The target is the bacterial crossover junction endodeoxyribonuclease RuvC.

Target sequence: MRILGIDPGYGRIGFGVIDKIGNTFKLIDFGVIETDKNADLNKRLLEIYEKMNELINKYNPDEAAVESLFFFKNVKTAIQVGEARGVILLTLQQAGLVIAEYTPYQVKQAITGYGRAEKGQIQRMLKTIFNLKKTPTPDDAADAIAIAFCHGNYRRF

Starting binder: SEEILELIRFSTEGFREFRENFLDFVANPGGDNEDIKDMILEDDGEPDLSAEQQVAIATRSFRRSLQFFLTVMSILIRQLLQ

Here is the predicted structure of the unmutated complex.
Amino acid sequence: MRILGIDPGYGRIGFGVIDKIGNTFKLIDFGVIETDKNADLNKRLLEIYEKMNELINKYNPDEAAVESLFFFKNVKTAIQVGEARGVILLTLQQAGLVIAEYTPYQVKQAITGYGRAEKGQIQRMLKTIFNLKKTPTPDDAADAIAIAFCHGNYRRF
Amino acid sequence: SEEILELIRFSTEGFREFRENFLDFVANPGGDNEDIKDMILEDDGEPDLSAEQQVAIATRSFRRSLQFFLTVMSILIRQLLQ
Repeated sequence: MRILGIDPGYGRIGFGVIDKIGNTFKLIDFGVIETDKNADLNKRLLEIYEKMNELINKYNPDEAAVESLFFFKNVKTAIQVGEARGVILLTLQQAGLVIAEYTPYQVKQAITGYGRAEKGQIQRMLKTIFNLKKTPTPDDAADAIAIAFCHGNYRRF
Repeated sequence: SEEILELIRFSTEGFREFRENFLDFVANPGGDNEDIKDMILEDDGEPDLSAEQQVAIATRSFRRSLQFFLTVMSILIRQLLQ
């Protein structure tokens, strides 16, 4: 089963692609989608739509996992991320993917067994779980890998 | 290696704390400890649940945490033995 994990954002979207085969997890790819910061909102949303479809077509995932909108302190940022997240969800739904949502607490708990783990601890755990030579970068991509792994663990149940 | 052993210790300590918070919550589900509720009830914002419903949710969350812990430990131990 191939899982696409998404860390939603307006200017930068993290993605992680993993395969779950029984109880074995393999990291296939990860990265970020960045939009033209000089373009207006409508053009940036269209770019997200196009790049999400390219990503889906490239990896052909079976299921998608997206982080829920929690703990935003900046209202403008929350609105922009919400708009981008809506476009992301649309691409996933159009592709016929099973879509699951997870809170930051659920992701942390699935990675470490502890829902209040710090980001550095999550990243070190991911490095070890996937047998990587270095911590995935940037943070948005690492977060997306964690979201995908969380879904793989939830799918057991 | 030393790094893998540190991650094992960290995850074990984290799960032990979660188990203790779970046991405390089950013993006193009417308590007002927001940290325990957040850890067990996952920030879903359903404050009008009965104590029985809260315990049921907490028990399901504990079972998931135990399974996640065992899965992560299995992976870490496998890496350590390579």

All structures and binding changes described here were predicted by a computational model, and none was measured.

The first variant was E17W, and its predicted affinity stayed about level with the template, meaning the best design so far. On the binder's first helix, Glu17 had formed a salt bridge with RuvC's Arg116, whereas tryptophan rested against RuvC's Tyr114. The aromatic contact may have made up for the lost charge pair. The starting design remained the template.

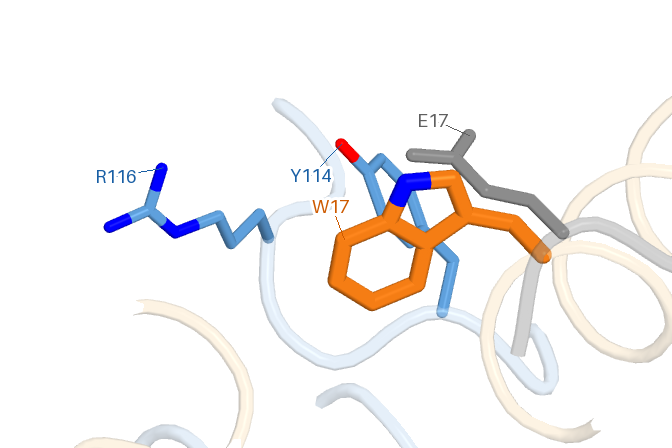
E17W beside RuvC's Tyr114 and Arg116, with the old side chain in gray, the new one in orange and target residues in blue. In every panel, a dashed line is a polar contact in that particular model; the text goes by what most predictions agree on, which may be fewer bonds.

With M39D on its second helix, the binder was predicted to bind about as readily as before. Aspartate kept methionine's contact with the target's Tyr105 and paired with its Arg116, but the binder's Asp35 lost its own bridge to that arginine. The salt bridge seemed merely to have changed hands, and the swap was dropped.

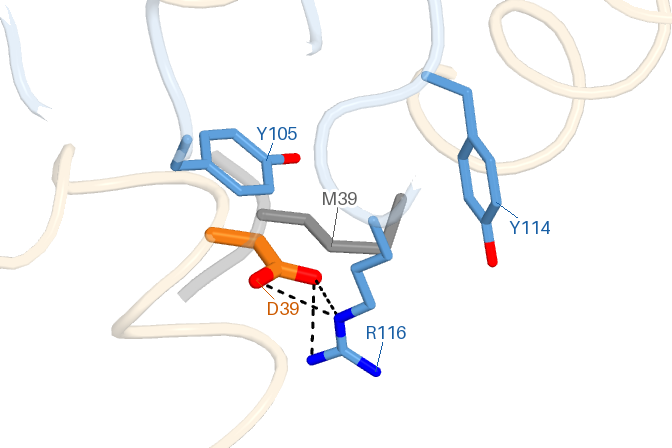
M39D with the target's Tyr105, Tyr114 and Arg116.

In the E42K/S65N variant, modelled binding was stronger than in the template. Reversing the charge at position 42, on the second helix, shifted that side chain from RuvC's Tyr105 and Gln106 to its Phe70 and Thr103. On the third helix, Asn65 stayed against target Gln109 but lacked serine's hydrogen bond to the backbone of target Gly113, which bonded to the backbone of the binder's Phe15 instead. Neither swap could be credited alone, and both entered the template.

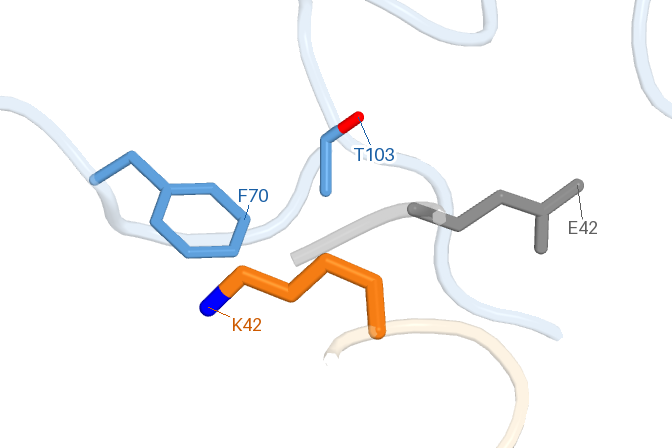
E42K near RuvC's Phe70 and Thr103, with the old binder laid onto the new pose.

As far as predicted binding went, M39D/L41S was neutral. Aspartate at 39 still touched the target's Tyr105 but no longer reached Gln109, while position 41, on the same helix, had no lasting contact as leucine or serine. Neither hydrophobic side chain appeared essential, and the template was unchanged.

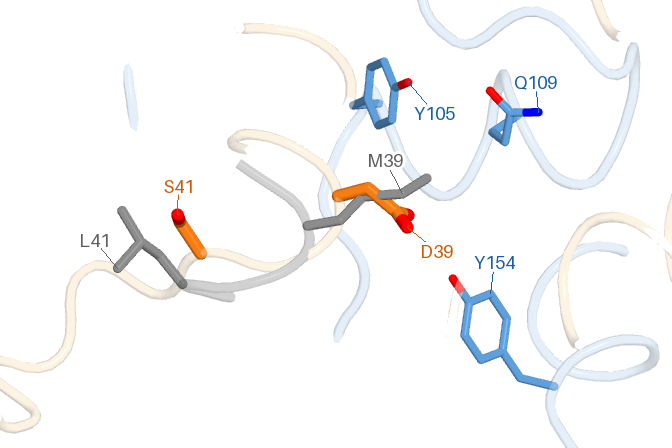
M39D/L41S with RuvC's Tyr105, Gln109 and Tyr154.

Carrying D35Y, the binder was expected to attach less firmly. Asp35, on the second helix, had lain against RuvC's Tyr105 and formed a salt bridge with Arg116, while tyrosine only grazed the target's Gln109. The binder's Met39 picked up contacts with target Gly115 and Arg116, but in this setting a charge pair had apparently been traded for a ring with little to rest on. The swap was set aside.

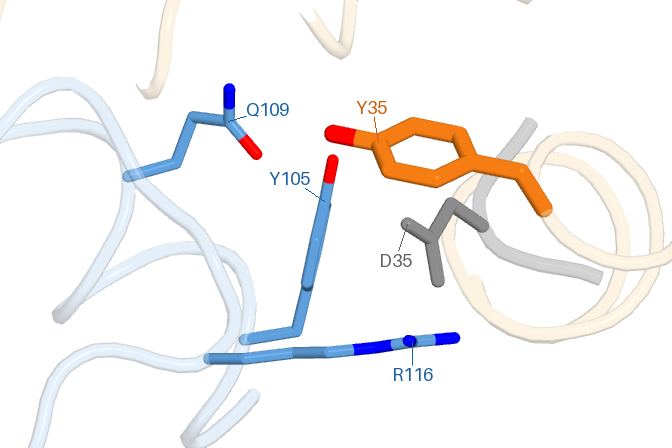
D35Y among the target's Tyr105, Gln109 and Arg116.

Predicted affinity for the Q79K variant went down. Near the end of the third helix, Gln79 had touched RuvC's Thr128 and Asn131. Lysine kept Thr128, left Asn131, and reached the target's Ile129, hydrogen bonding to its backbone. These contacts did not readily explain the decline, and glutamine stayed.

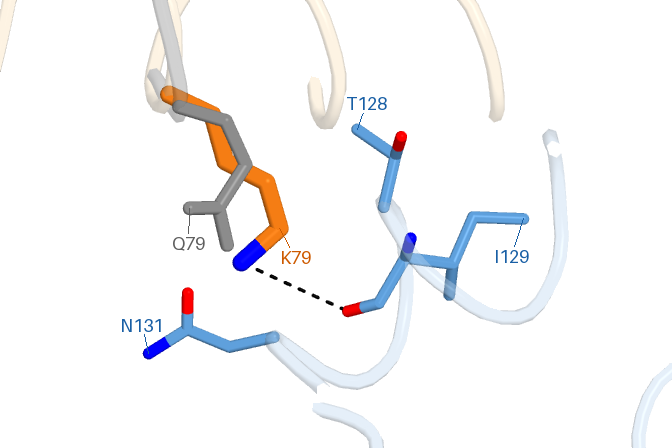
Q79K beside RuvC's Thr128, Ile129 and Asn131.

With F10E, the binder was predicted to bind more readily. Phe10, on the first helix, had covered the target's Thr112, Tyr114, Ala117 and Gln121. Glutamate kept only Gln121 of these, but formed a salt bridge with target Arg124. Nearby, the binder's Glu3 paired with RuvC's Lys127, and its Ser11 moved a hydrogen bond from the target's Thr112 backbone to Gln121. This positively charged target helix probably suited an acid better than an aromatic ring, and F10E joined the template.

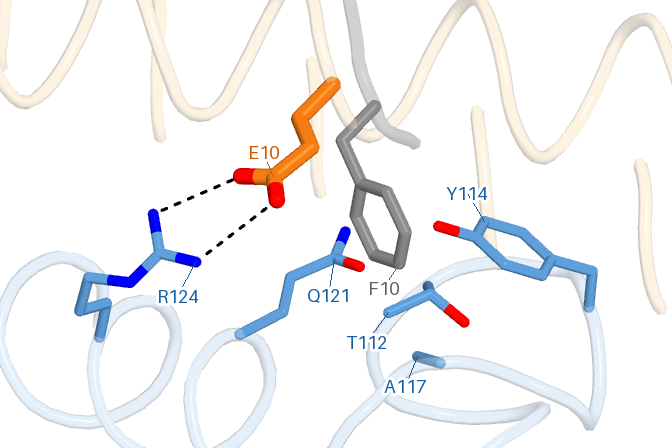
F10E with the target's Thr112, Tyr114, Ala117, Gln121 and Arg124.

In the D35Y/V72I variant, the computed hold on RuvC was weaker than in the template. Tyr35 lay against the target's Arg116 but could not replace aspartate's salt bridge. On the third helix, Ile72 kept valine's contacts with target Ile111, Met125 and Phe149 while losing Ile129. Either change could have contributed, and the pair was discarded.

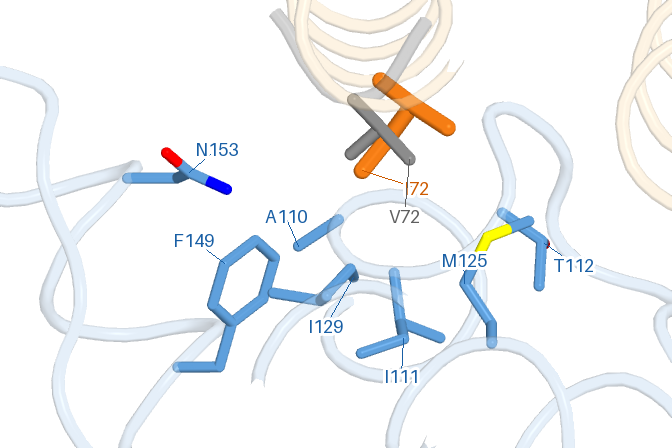
V72I among RuvC residues including Ile111, Met125, Ile129 and Phe149.

For predicted binding, Q79K on the template that now held Glu10 was neutral. Lysine again touched RuvC's Thr128 and Ile129 and bonded to the Ile129 backbone, but this time it also hydrogen bonded to the target's Asn131. Keeping that partner may have softened the earlier penalty, though the swap was not adopted.

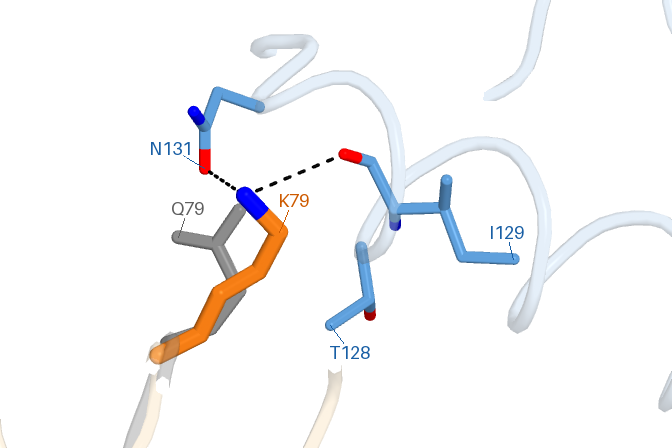
Q79K with Thr128, Ile129 and Asn131 of the target.

Carrying D35Y/Q79K, the binder was expected to attach about as firmly as the template. Tyr35 touched RuvC's Arg116 without a salt bridge, and Lys79 hydrogen bonded to the target's Asn131 and the backbone of Thr128 and Ile129. The binder's Glu3 also lost its pairing with target Lys127. Gains and losses may have cancelled, and the template stood.

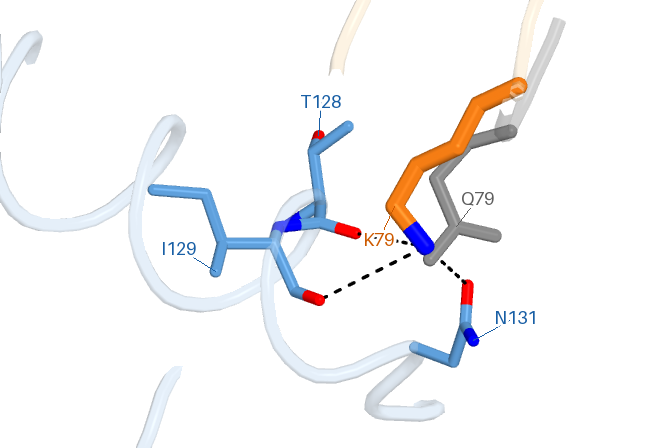
The Q79K swap of this pair, near RuvC's Thr128, Ile129 and Asn131.

Predicted affinity for V72I alone fell. Isoleucine again met the target's Ile111, Met125 and Phe149 but not Ile129, and the binder's Phe15 came away from target Gly113. Isoleucine is only one carbon larger than valine, which suggested that this hydrophobic patch had no use for extra bulk. Valine was retained.

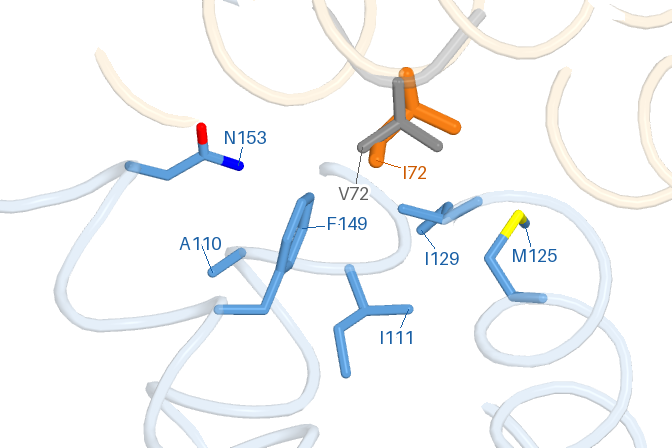
V72I facing the target's Ile111, Met125, Ile129 and Phe149.

With N65G in its third helix, the binder was predicted to bind more readily. Asparagine had sat against RuvC's Gln109 and Gly113, which glycine hardly brushed. Elsewhere, the backbone of the binder's Ser61 gained a hydrogen bond to target Gln109, and its Gln79 bonded to the target backbone at Thr128 and Ile129, although its Thr71 lost a bond to RuvC's Arg156. Removing the side chain perhaps let the helix settle better, despite glycine's usual cost to helix stability. The swap was carried forward.

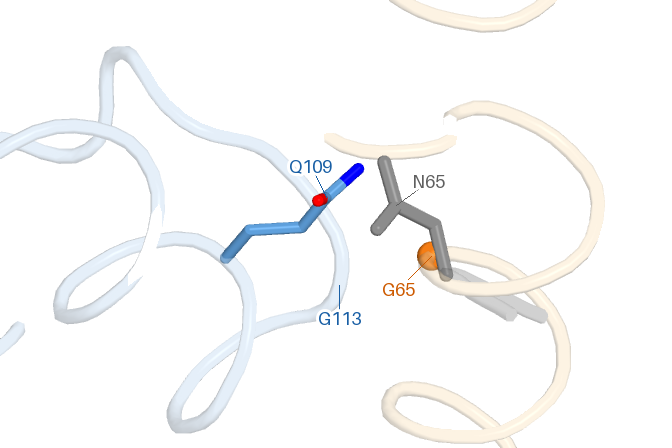
N65G opposite RuvC's Gln109 and Gly113.

In the L7K/E34D variant, modelled binding was far weaker than in the template. Leu7, on the first helix, had nestled against the target's Arg124, Met125 and Thr128, whereas Glu34, on the second, had only skimmed Arg116. The variant could not be placed reliably on RuvC, so its new contacts were unknown. Putting a positive charge into a packed site beside an arginine was the likelier cause, but the swaps were not tested separately. Both were rejected.

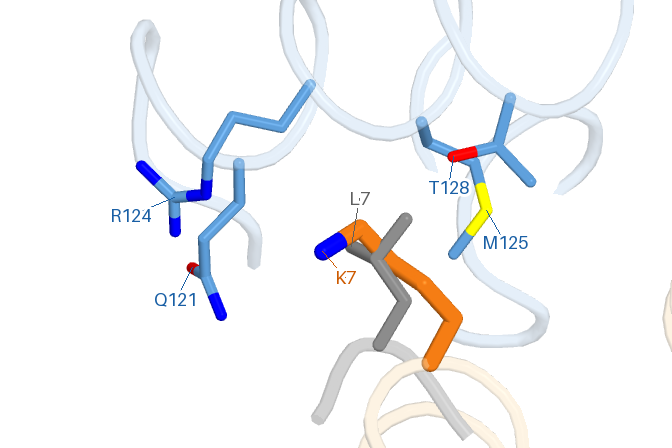
L7K with the target's Gln121, Arg124, Met125 and Thr128.

As far as predicted binding went, D35Y/K42E was beneficial. Tyr35 gave up aspartate's hydrogen bond to RuvC's Tyr105 and stayed against Arg116. Lys42 had no stable contact by now, while the restored glutamate leaned on target Tyr105, and the binder's Asp43 gained a hydrogen bond to target Gln106. In this template Asp35 had no salt bridge to lose, which may have made tyrosine easier to accept. The gain belonged to the pair, and both entered the template.

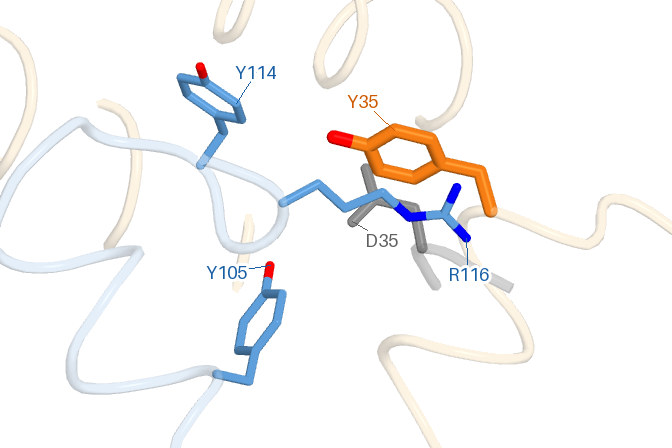
D35Y beside RuvC's Tyr105, Tyr114 and Arg116.

Carrying E52A, the binder was expected to attach with much the same firmness. This third-helix position made no consistent contact with RuvC as either residue, which probably explained the indifference. Glutamate was left in place.

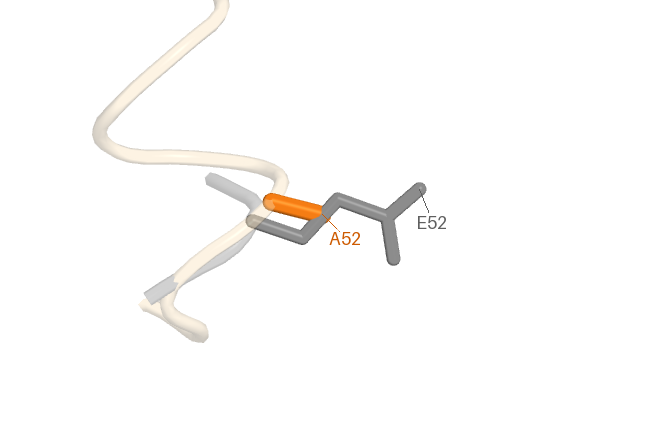
E52A, with no target residue close enough to be drawn.

Predicted affinity for the F68N variant dropped. Phe68, on the third helix, had spanned the target's Gln109, Ala110, Asn153 and Tyr154. The smaller, polar asparagine reached only Gln109 and Ala110, and presumably left bare some of the surface the ring had covered. The template kept phenylalanine.

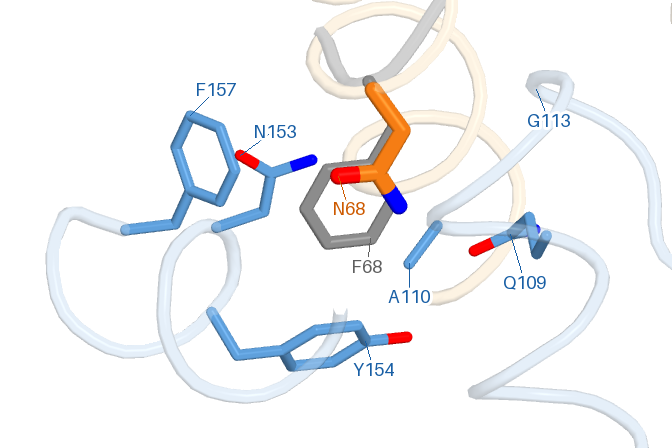
F68N among target residues including Gln109, Ala110, Asn153 and Tyr154.

With F68V, the binder was predicted to bind less readily than the template. Valine touched the same RuvC residues as phenylalanine, so a change of partners could not account for the result. Together with the asparagine variant, it suggested that the site needed the broad face of a ring, and that a small hydrophobic group was not enough. Phe68 stayed.

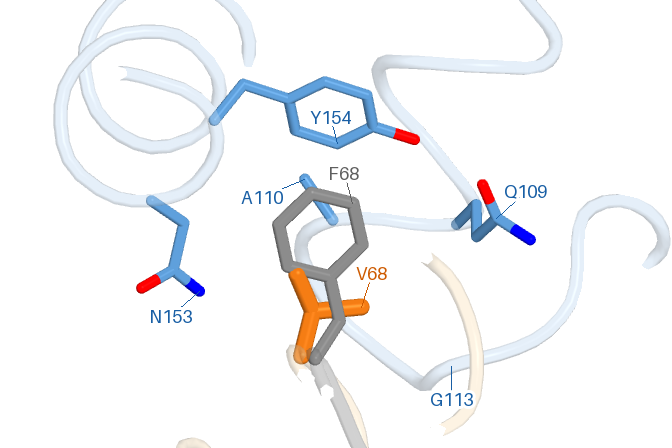
F68V with RuvC's Gln109, Ala110, Asn153 and Tyr154.

In the V72I/Q79K variant, computed binding was about as strong as in the template. Ile72 matched valine's contacts with target Ile111, Met125 and Phe149. Lys79 preserved the hydrogen bonds to RuvC's backbone at Thr128 and Ile129 and also lay against those residues, while the binder's Ile75 and Leu76 lost some target contact. Lysine's added packing may have offset a cost of isoleucine, but neither swap was kept.

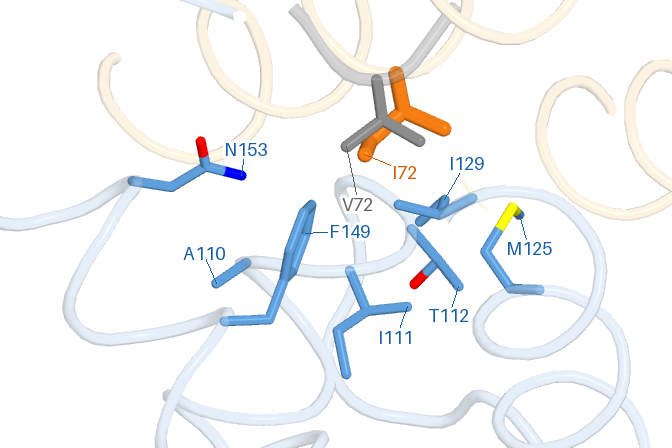
The V72I swap of this pair, near the target's Ile111, Met125, Ile129 and Phe149.

For predicted binding, Y35A was detrimental. Tyr35 had rested against RuvC's Arg116, which alanine scarcely reached. A tyrosine ring can lie along an arginine side chain in a way a methyl group cannot, so the ring seemed to be contributing in this template, and it was retained.

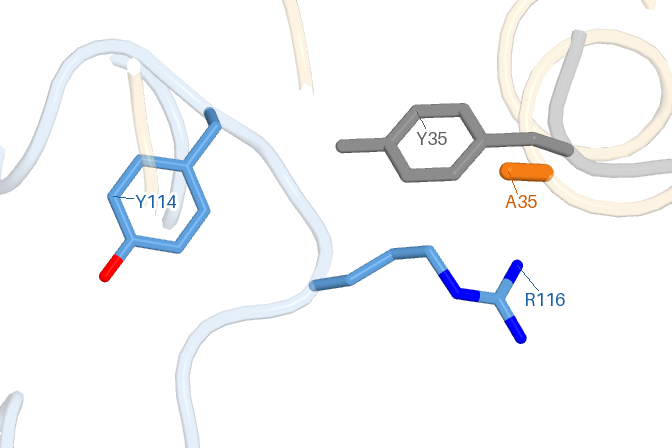
Y35A beside the target's Tyr114 and Arg116.

The best design overall was the template that emerged from D35Y/K42E. With position 42 back at glutamate, it differed from the start by F10E/D35Y/S65G. It was predicted to bind far better than the starting binder, and its interface was modelled with confidence.

Final binder: SEEILELIRESTEGFREFRENFLDFVANPGGDNEYIKDMILEDDGEPDLSAEQQVAIATRSFRRGLQFFLTVMSILIRQLLQ

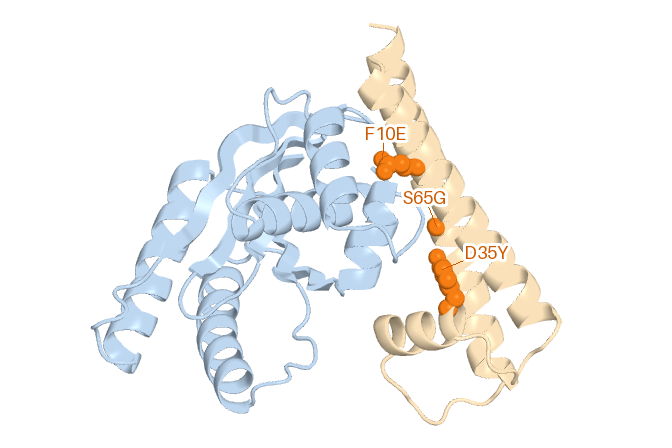
The final complex, with RuvC in pale blue, the binder in pale orange and the side chains that differ from the start as orange spheres.

Taken together, the predictions favored a hydrophobic center built on the binder's third helix. That meant a large aromatic at 68 against RuvC's Gln109, Ala110, Asn153 and Tyr154, and a compact valine at 72 against its Ile111, Met125 and Phe149. The binder's Ile75 and Leu76, which were never varied, extended this surface, as did Leu7 from the first helix. At 65, glycine did better than asparagine.

Around that center, the predictions favored an acid at binder position 10 to meet the target's Arg124, with Glu3 pairing with target Lys127. Glutamine at 79 sufficed to hydrogen bond to RuvC's backbone, and lysine there never brought a gain. On the second helix, Tyr35 against target Arg116 and Glu42 against target Tyr105 worked as a pair, with the binder's Asp38 supplying the salt bridge to Arg116 in the final model.

The changes to avoid, by these predictions, were shrinking Phe68 or Tyr35, enlarging Val72 on its own, and above all L7K/E34D, most likely because of the charge at position 7. Swaps at 17, 39, 41 and 52 made little difference, while those at 35 and 79 depended on the rest of the binder and would be worth rechecking whenever the template changes.